Scientist: The target is an XRE family transcriptional regulator from Burkholderiales, with this sequence: MDSAQIRHKNFRKLFDDFVRQHPDLPQRGMLKLFAQHLELSDRYLSHIKCNRKNIGNNVARVIEERLKLPHGWMDREHDAFNMPVDEKEKLFVETALTLFRAQPENAREIMIDMLRQRLQTPPPATKRRTPKFD

The starting minibinder is: SKIESMSPKEALDFFKEFLDRLEKRFKKKYPPSDKEGQKSLKALKKLRRAHEEFRKDGNSRDVVYMFLYLAQ

Predicted starting complex, target first:
């Protein structure tokens, strides 16, 4: 993956995170609000989101500064395992990765069995809540 | 999508039961003489302790990580 593709993927991740962090706001116009947060043009961000423009070096540094990310963050690949935000989450990810890679079939079998049981047993009759998975 | 419908409390309870079942299977599968198996059991106990910290905060992000790892 080249640098422009990495920056675009990271931009999409940051925007998706911004949307999730503001569940009380309408989904329409979230890009405009994100642009205001970054102090960038919403037209410019629209072109970036639609992949019509690449994220240049100066804009990458601005995004990092405004979101308080380390220098060069926009240029590095980040997968789900590189999303931990504190030492507690980092320890969990490292431990889980070690464990599940060593014995993946046992964990998958139990997970599948539990999901099948949940489909056969309705959830308790309680007030419905939207789960948060970030 | 089924996972996305869980409340944070439901997700945390689901993951605790998952860890309980996995530990029971590991204890049955790995006698004390199996050093590699005992390393896996130690890692699982560390994972349970980490889950209890998420549970104290009502934070179900560990469940999200679990599903991401197992969906691969």
């Amino acid at each position: 993956m080249d640098s422009a593709q990495i920056r675009h993927k990271n931009f999409r991740k940051l925007f998706d995170d911004f949307v999730r962090q503001h569940p009380d706001l309408p989904q329409r116009g979230m890009l405009k609000l994100f642009a205001q947060h970054l102090e960038l043009s919403d037209r410019y961000l629209s072109h970036i989101k639609c992949n019509r423009k690449n994220i240049g070096n100066n804009v990458a540094r601005v995004i990092e500064e405004r979101l308080k990310l380390p220098h060069g963050w926009m240029d590095r690949e980040h997968d789900a395992f590189n999303m931990p935000v504190d030492e507690k989450e980092k320890l969990f990810v490292e431990t889980a990765l070690t464990l599940f890679r060593a014995q993946p079939e046992n964990a998958r079998e139990i997970m599948i069995d539990m999901l099948r049981q949940r489909l056969q047993t309705p959830p308790p009759a309680t007030k419905r809540r939207t789960p948060k998975f970030d | 999508s089924k996972i996305e419908s869980m409340s944070p409390k439901e997700a945390l309870d689901f993951f605790k039961e998952f860890l309980d079942r996995l530990e029971k299977r590991f204890k049955k599968k790995y006698p004390p003489s199996d050093k590699e198996g005992q390393k896996s059991l130690k890692a699982l106990k560390k994972l349970r302790r980490a889950h209890e910290e998420f549970r104290k905060d009502g934070n179900s992000r560990d469940v999200v990580y679990m599903f991401l790892y197992l969906a691969q």

Colleague: Every structure and binding effect here comes from computation rather than measurement.

Scientist: Binder K46, in helix 2, only grazes target T95. If we make K46L, do we lose affinity?

Colleague: Yes, predicted affinity falls, so the starting design remains the parent, the best so far and the basis for the next trial. The variant can't be placed reliably on the target, which leaves the cause unclear.

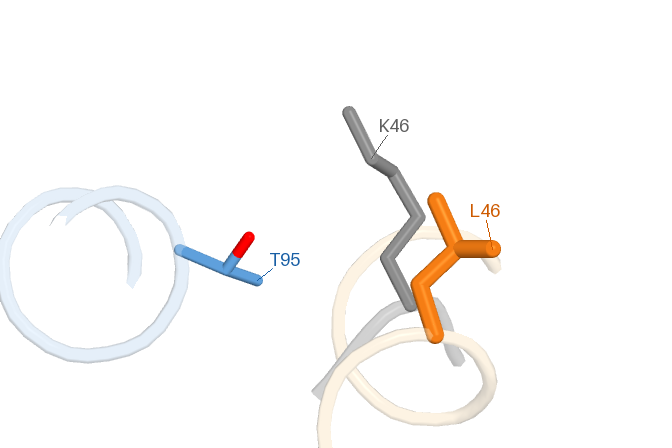
Binder K46L near target T95, with the old side chain gray, the new one orange and target residues blue. Dashes in these pictures mark polar contacts in a single prediction; the discussion ignores those that don't recur across predictions.

Scientist: Binder D62, in helix 3, rests against target F92. What happens to binding in the D62P variant?

Colleague: It likely goes up, and this becomes the parent. Proline touches target E89 as well as F92, and binder N59 gains a hydrogen bond to that glutamate. Removing a negative charge near target E89 may help, and proline is often comfortable at the start of a helix.

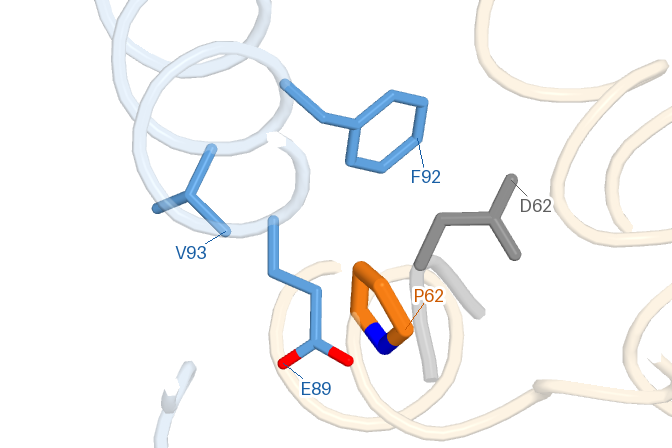
Binder D62P with target E89, F92 and V93.

Scientist: Take that loop residue, binder N59, bonded to target E89. Would N59R help or hurt the interaction?

Colleague: Neither, really, in the prediction, so N59 stays. Arginine forms salt bridges with target D86 and E89, but exposed charge pairs may do little more than repay the cost of shedding water.

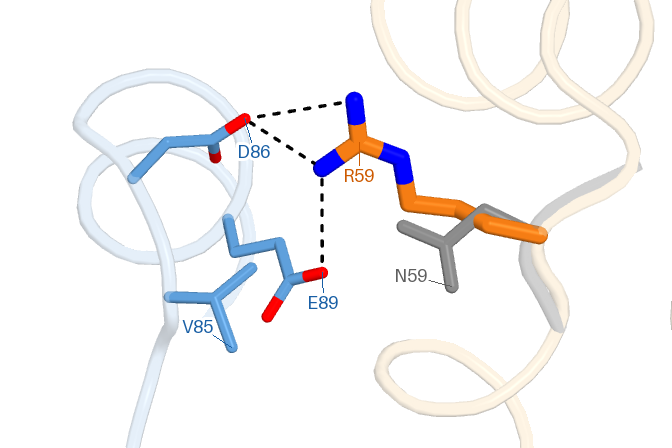
Binder N59R with target V85, D86 and E89, the old binder overlaid on the new pose.

Scientist: Binder L70, in helix 3, touches target F100, A107 and M111, with a backbone hydrogen bond to R108. Does L70V cost us affinity?

Colleague: Yes, computed affinity drops, and we keep leucine. Valine still meets target F100 and M111, but not A107 or R108. It branches close to the backbone, which helices tend to dislike, so shape may matter more than reach.

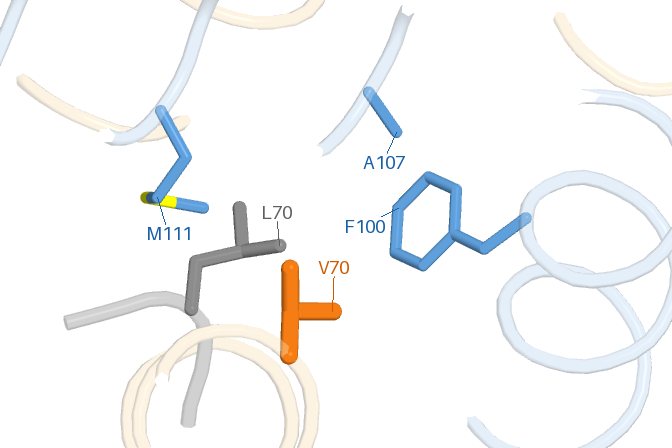
Binder L70V with target F100, A107 and M111.

Scientist: In helix 1, binder R25 lies against target I110, hydrogen-bonds to N106 and forms a salt bridge with E109. How does binding respond to R25V?

Colleague: It is expected to go down, so R25 stays. Valine only brushes target N106 and I110, and probably suffers from having neither the length nor the charged tip those interactions need.

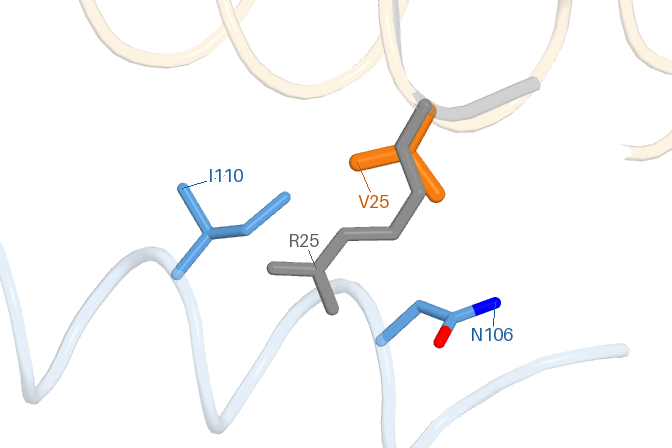
Binder R25V with target N106 and I110, the old binder overlaid on the new pose.

Scientist: Binder F14, also in helix 1, sits against target M114, L115 and R118. Would F14Y help or hurt?

Colleague: Hurt, by the prediction, so the parent stands. Tyrosine still touches target M114 and R118 and hydrogen-bonds to the backbone of M114 and L115. Those bonds may not compensate for bringing a hydroxyl into a greasy patch.

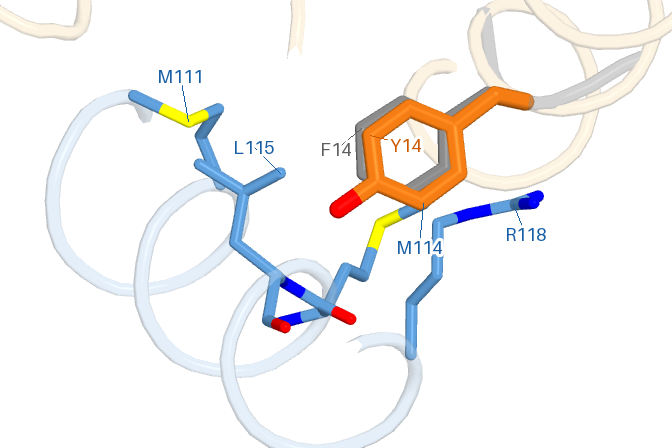
Binder F14Y with target M111, M114, L115 and R118, the old binder overlaid on the new pose.

Scientist: Binder K29, at the end of helix 1, hardly reaches target Q103 and N106. If we make K29Q, do we lose affinity?

Colleague: No, modelled affinity is kept. Glutamine hydrogen-bonds to target N106, perhaps too peripherally to matter, and the parent retains lysine.

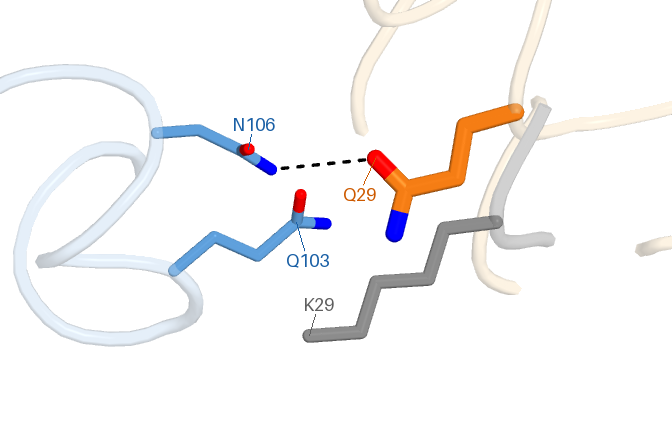
Binder K29Q with target Q103 and N106.

Scientist: Binder L47, in helix 2, nestles against target F92, T95 and A96. What happens to binding with L47W?

Colleague: It is predicted to fall sharply, so L47 stays. No trustworthy bound structure emerges, but a reasonable guess is that tryptophan is too bulky for the space leucine fills.

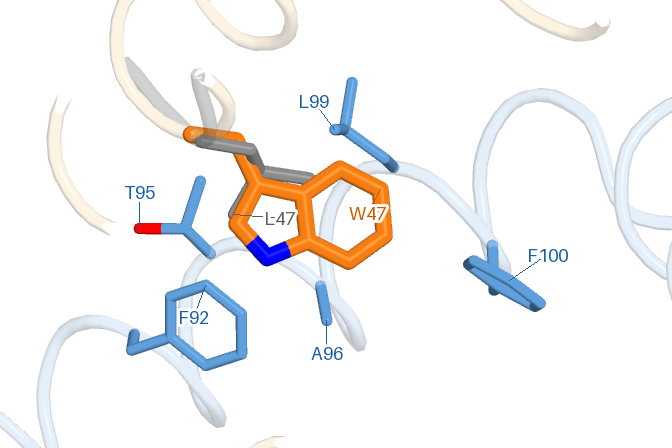
Binder L47W with target F92, T95, A96, L99 and F100.

Scientist: Binder R21, in helix 1, lies along target I110 and M114 and hydrogen-bonds to Q117. Would R21M help or hurt the interaction?

Colleague: It is computed to hurt, and we keep arginine. Methionine holds on to target M114 but loses I110 and Q117, suggesting that the site uses both arginine's long stem and its polar tip.

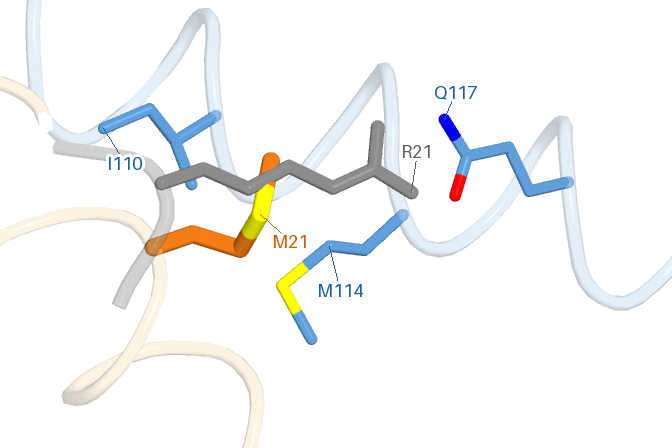
Binder R21M with target I110, M114 and Q117.

Scientist: Further along that helix, binder F26 touches target L99 and Q103. Do we lose affinity with F26I?

Colleague: No, we gain predicted affinity, and F26I joins D62P in the parent. Isoleucine touches only target Q103, but binder L22 now reaches target L99, and binder R25 pairs with target D113. The smaller side chain may let its neighbours settle closer.

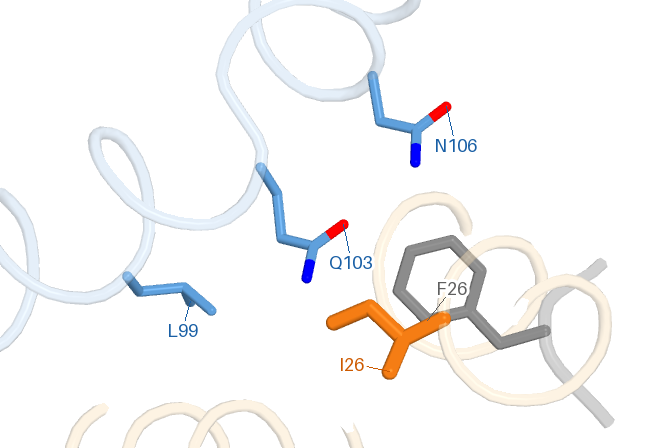
Binder F26I with target L99, Q103 and N106.

Scientist: In this parent, binder L70 meets target F100 and M111 and keeps its backbone bond to R108. What happens to binding in the L70A variant?

Colleague: It likely stays put, so the parent is unchanged. Alanine merely skims target L97, implying that leucine's contacts are dispensable here. Alanine suits helices, which fits the idea that valine's branching is the trouble, though the parents differ between these trials.

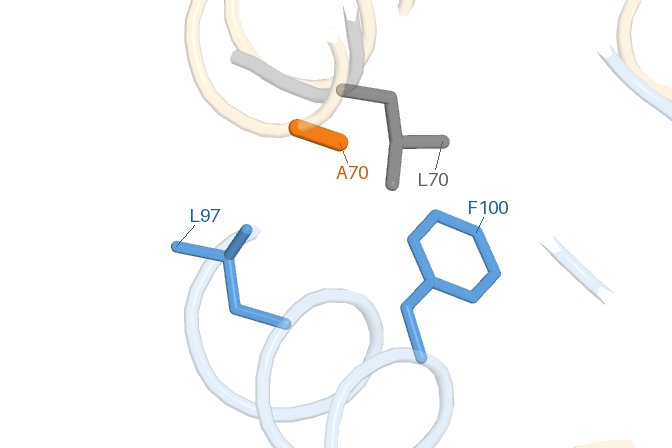
Binder L70A with target L97 and F100, the old binder overlaid on the new pose.

Scientist: Binder M66, in helix 3, spans target F92, V93, A96, L97 and F100. Would M66I help or hurt?

Colleague: Neither, as modelled, and methionine stays. Isoleucine keeps all those contacts except target L97, so it seems to cover this hydrophobic patch adequately.

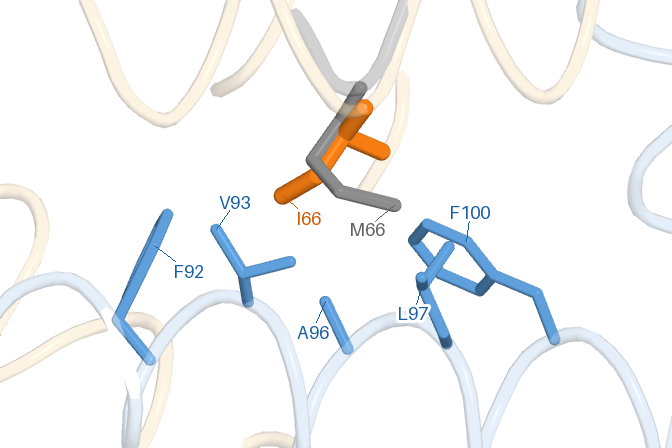
Binder M66I with target F92, V93, A96, L97 and F100.

Scientist: Binder F14 now rests on target M111, M114 and L115. If we make F14W, does affinity suffer?

Colleague: No, it is expected to hold, and the parent keeps F14. Tryptophan preserves those contacts and adds target R118. Since a larger ring fits, tyrosine's problem is more plausibly its hydroxyl than its size.

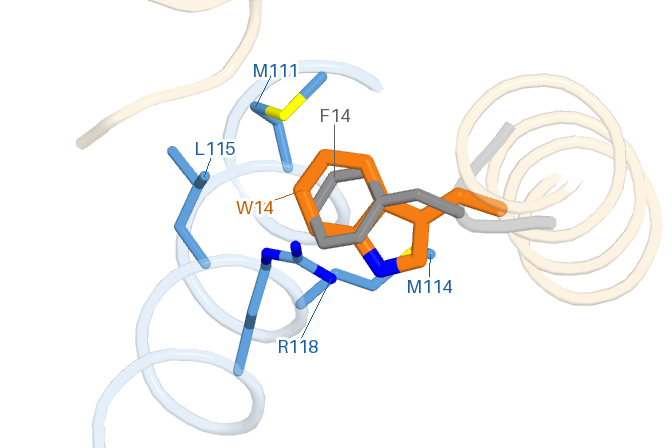
Binder F14W with target M111, M114, L115 and R118.

Scientist: Binder S40, in helix 2, hydrogen-bonds to target Q103. What does S40F do to binding?

Colleague: Predicted binding goes down, so serine stays. Phenylalanine lies against target L99, A102 and Q103, but the hydrogen bond disappears, and binder I26 loses touch with target Q103. The ring may crowd a spot better served by something small and polar.

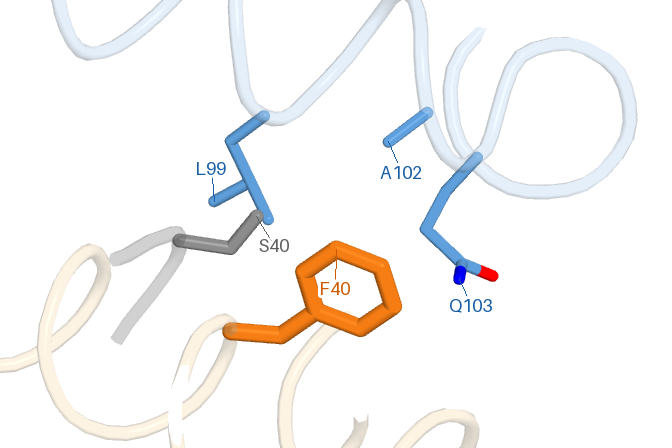
Binder S40F with target L99, A102 and Q103.

Scientist: Later in helix 2, binder F54 contacts target K88, E89 and F92. Would F54L help or hurt the interaction?

Colleague: Help, according to the prediction, and the substitution enters the parent. Leucine keeps the same partners, while binder A50 gains contact with target L91, and binder H51 with target F92. Removing the rigid ring may let the helix sit more snugly.

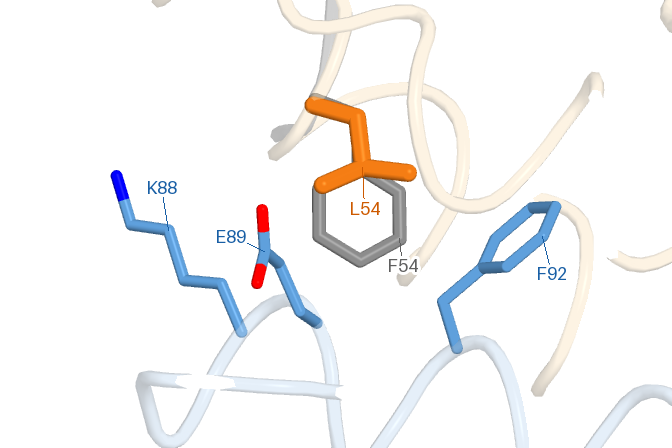
Binder F54L with target K88, E89 and F92, the old binder overlaid on the new pose.

Scientist: Binder K29 still only grazes target Q103 and N106. If we make K29Q in this parent, do we lose affinity?

Colleague: No, computed affinity is about the same, and K29 stays. The hydrogen bond to target N106 returns, perhaps just replacing one with water.

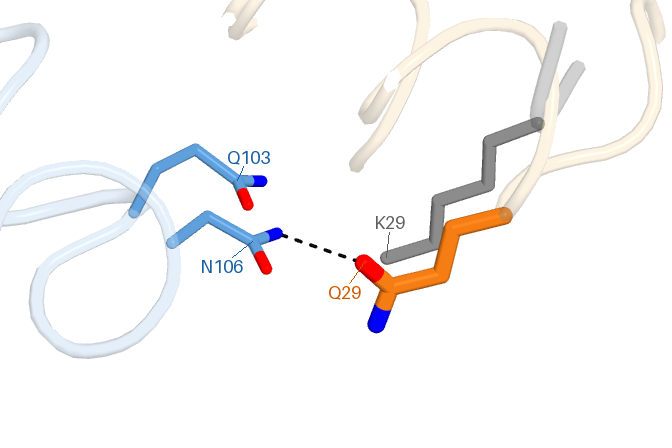
Binder K29Q beside target Q103 and N106.

Scientist: Binder F67, in helix 3, leans on target M111. What happens to binding in the F67M variant?

Colleague: It is predicted to rise, so F67M is carried forward. Methionine also touches target M111, and binder F14 regains contact with that residue. A flexible chain may share the space better than a ring, though the contacts change too little to be sure.

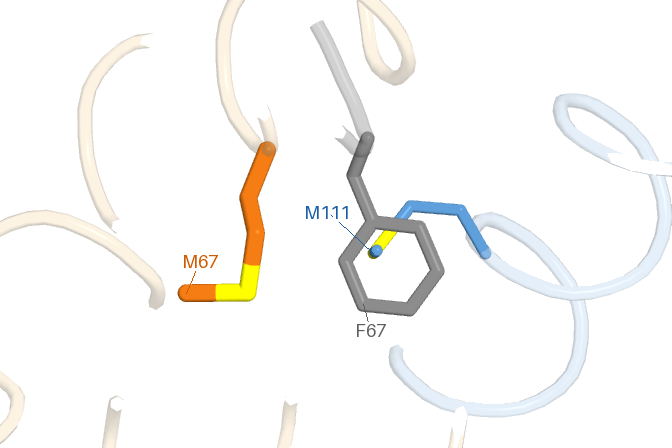
Binder F67M with target M111.

Scientist: Back to binder L54, against target K88, E89 and F92. Would L54R help or hurt?

Colleague: Neither, really, as computed, so leucine stays. Arginine touches target K88 and F92 but brings like charges together, and binder E53 loses its salt bridge to target K88. Arginine's flexible stem may stand in for leucine well enough to absorb that.

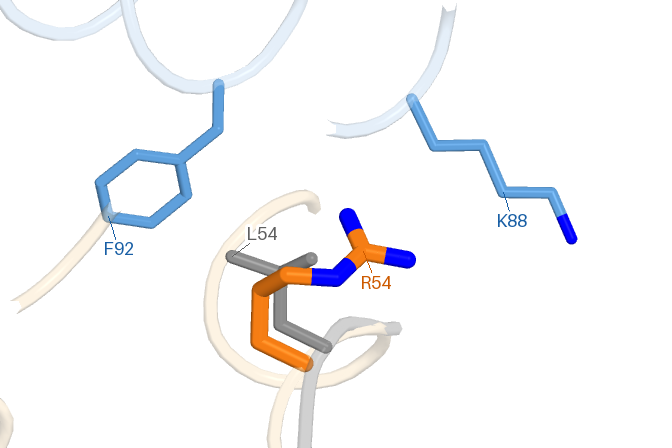
Binder L54R with target K88 and F92, the old binder overlaid on the new pose.

Scientist: Binder K29 now brushes only target N106. Does K29Q cost affinity here?

Colleague: No, predicted affinity holds, and the parent stands. Glutamine again hydrogen-bonds to target N106, apparently for little benefit.

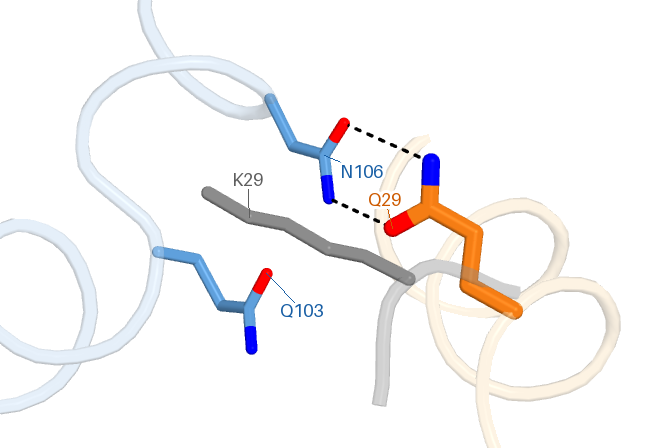
Binder K29Q near target Q103 and N106.

Scientist: Which design comes out best overall?

Colleague: The one combining F26I, F54L, D62P and F67M. It is predicted to be far better than the start, and its interface is modelled with confidence. Its sequence is: SKIESMSPKEALDFFKEFLDRLEKRIKKKYPPSDKEGQKSLKALKKLRRAHEELRKDGNSRPVVYMMLYLAQ

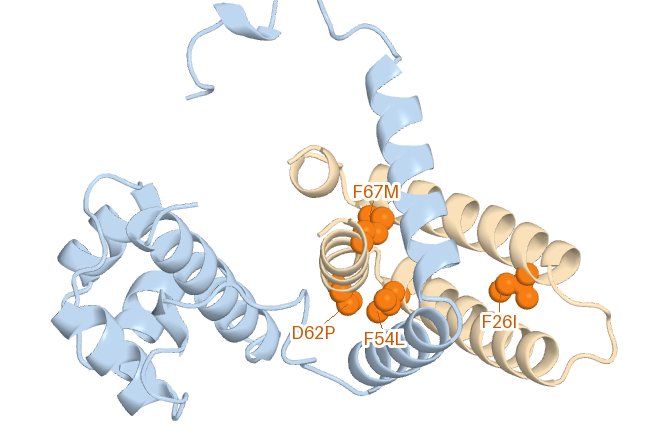
The whole final complex, with the target pale blue, the binder pale orange and side chains that differ from the start as orange spheres.

Scientist: So what does this target want from a binder?

Colleague: The predictions favor well-fitted hydrophobic cover for its helices. Binder F14 and F18 cover target M111 and M114, while binder L47 and M66 cover target F92 and A96. Around that core, they prefer isoleucine at binder position 26, leucine at 54 and methionine at 67 over phenylalanine, and proline over aspartate at 62. They also favor keeping the long, charged binder R21 and R25, which reach target Q117, N106 and E109, and the small, polar binder S40 beside target Q103.

On the binder, they argue most strongly against tryptophan at 47, and also against phenylalanine at 40, tyrosine at 14, valine at 70 and, for unclear reasons, leucine at 46. Extra polar contacts from positions 29 and 59 bring no clear predicted gain, so the fit of a side chain appears to matter more than how much it touches.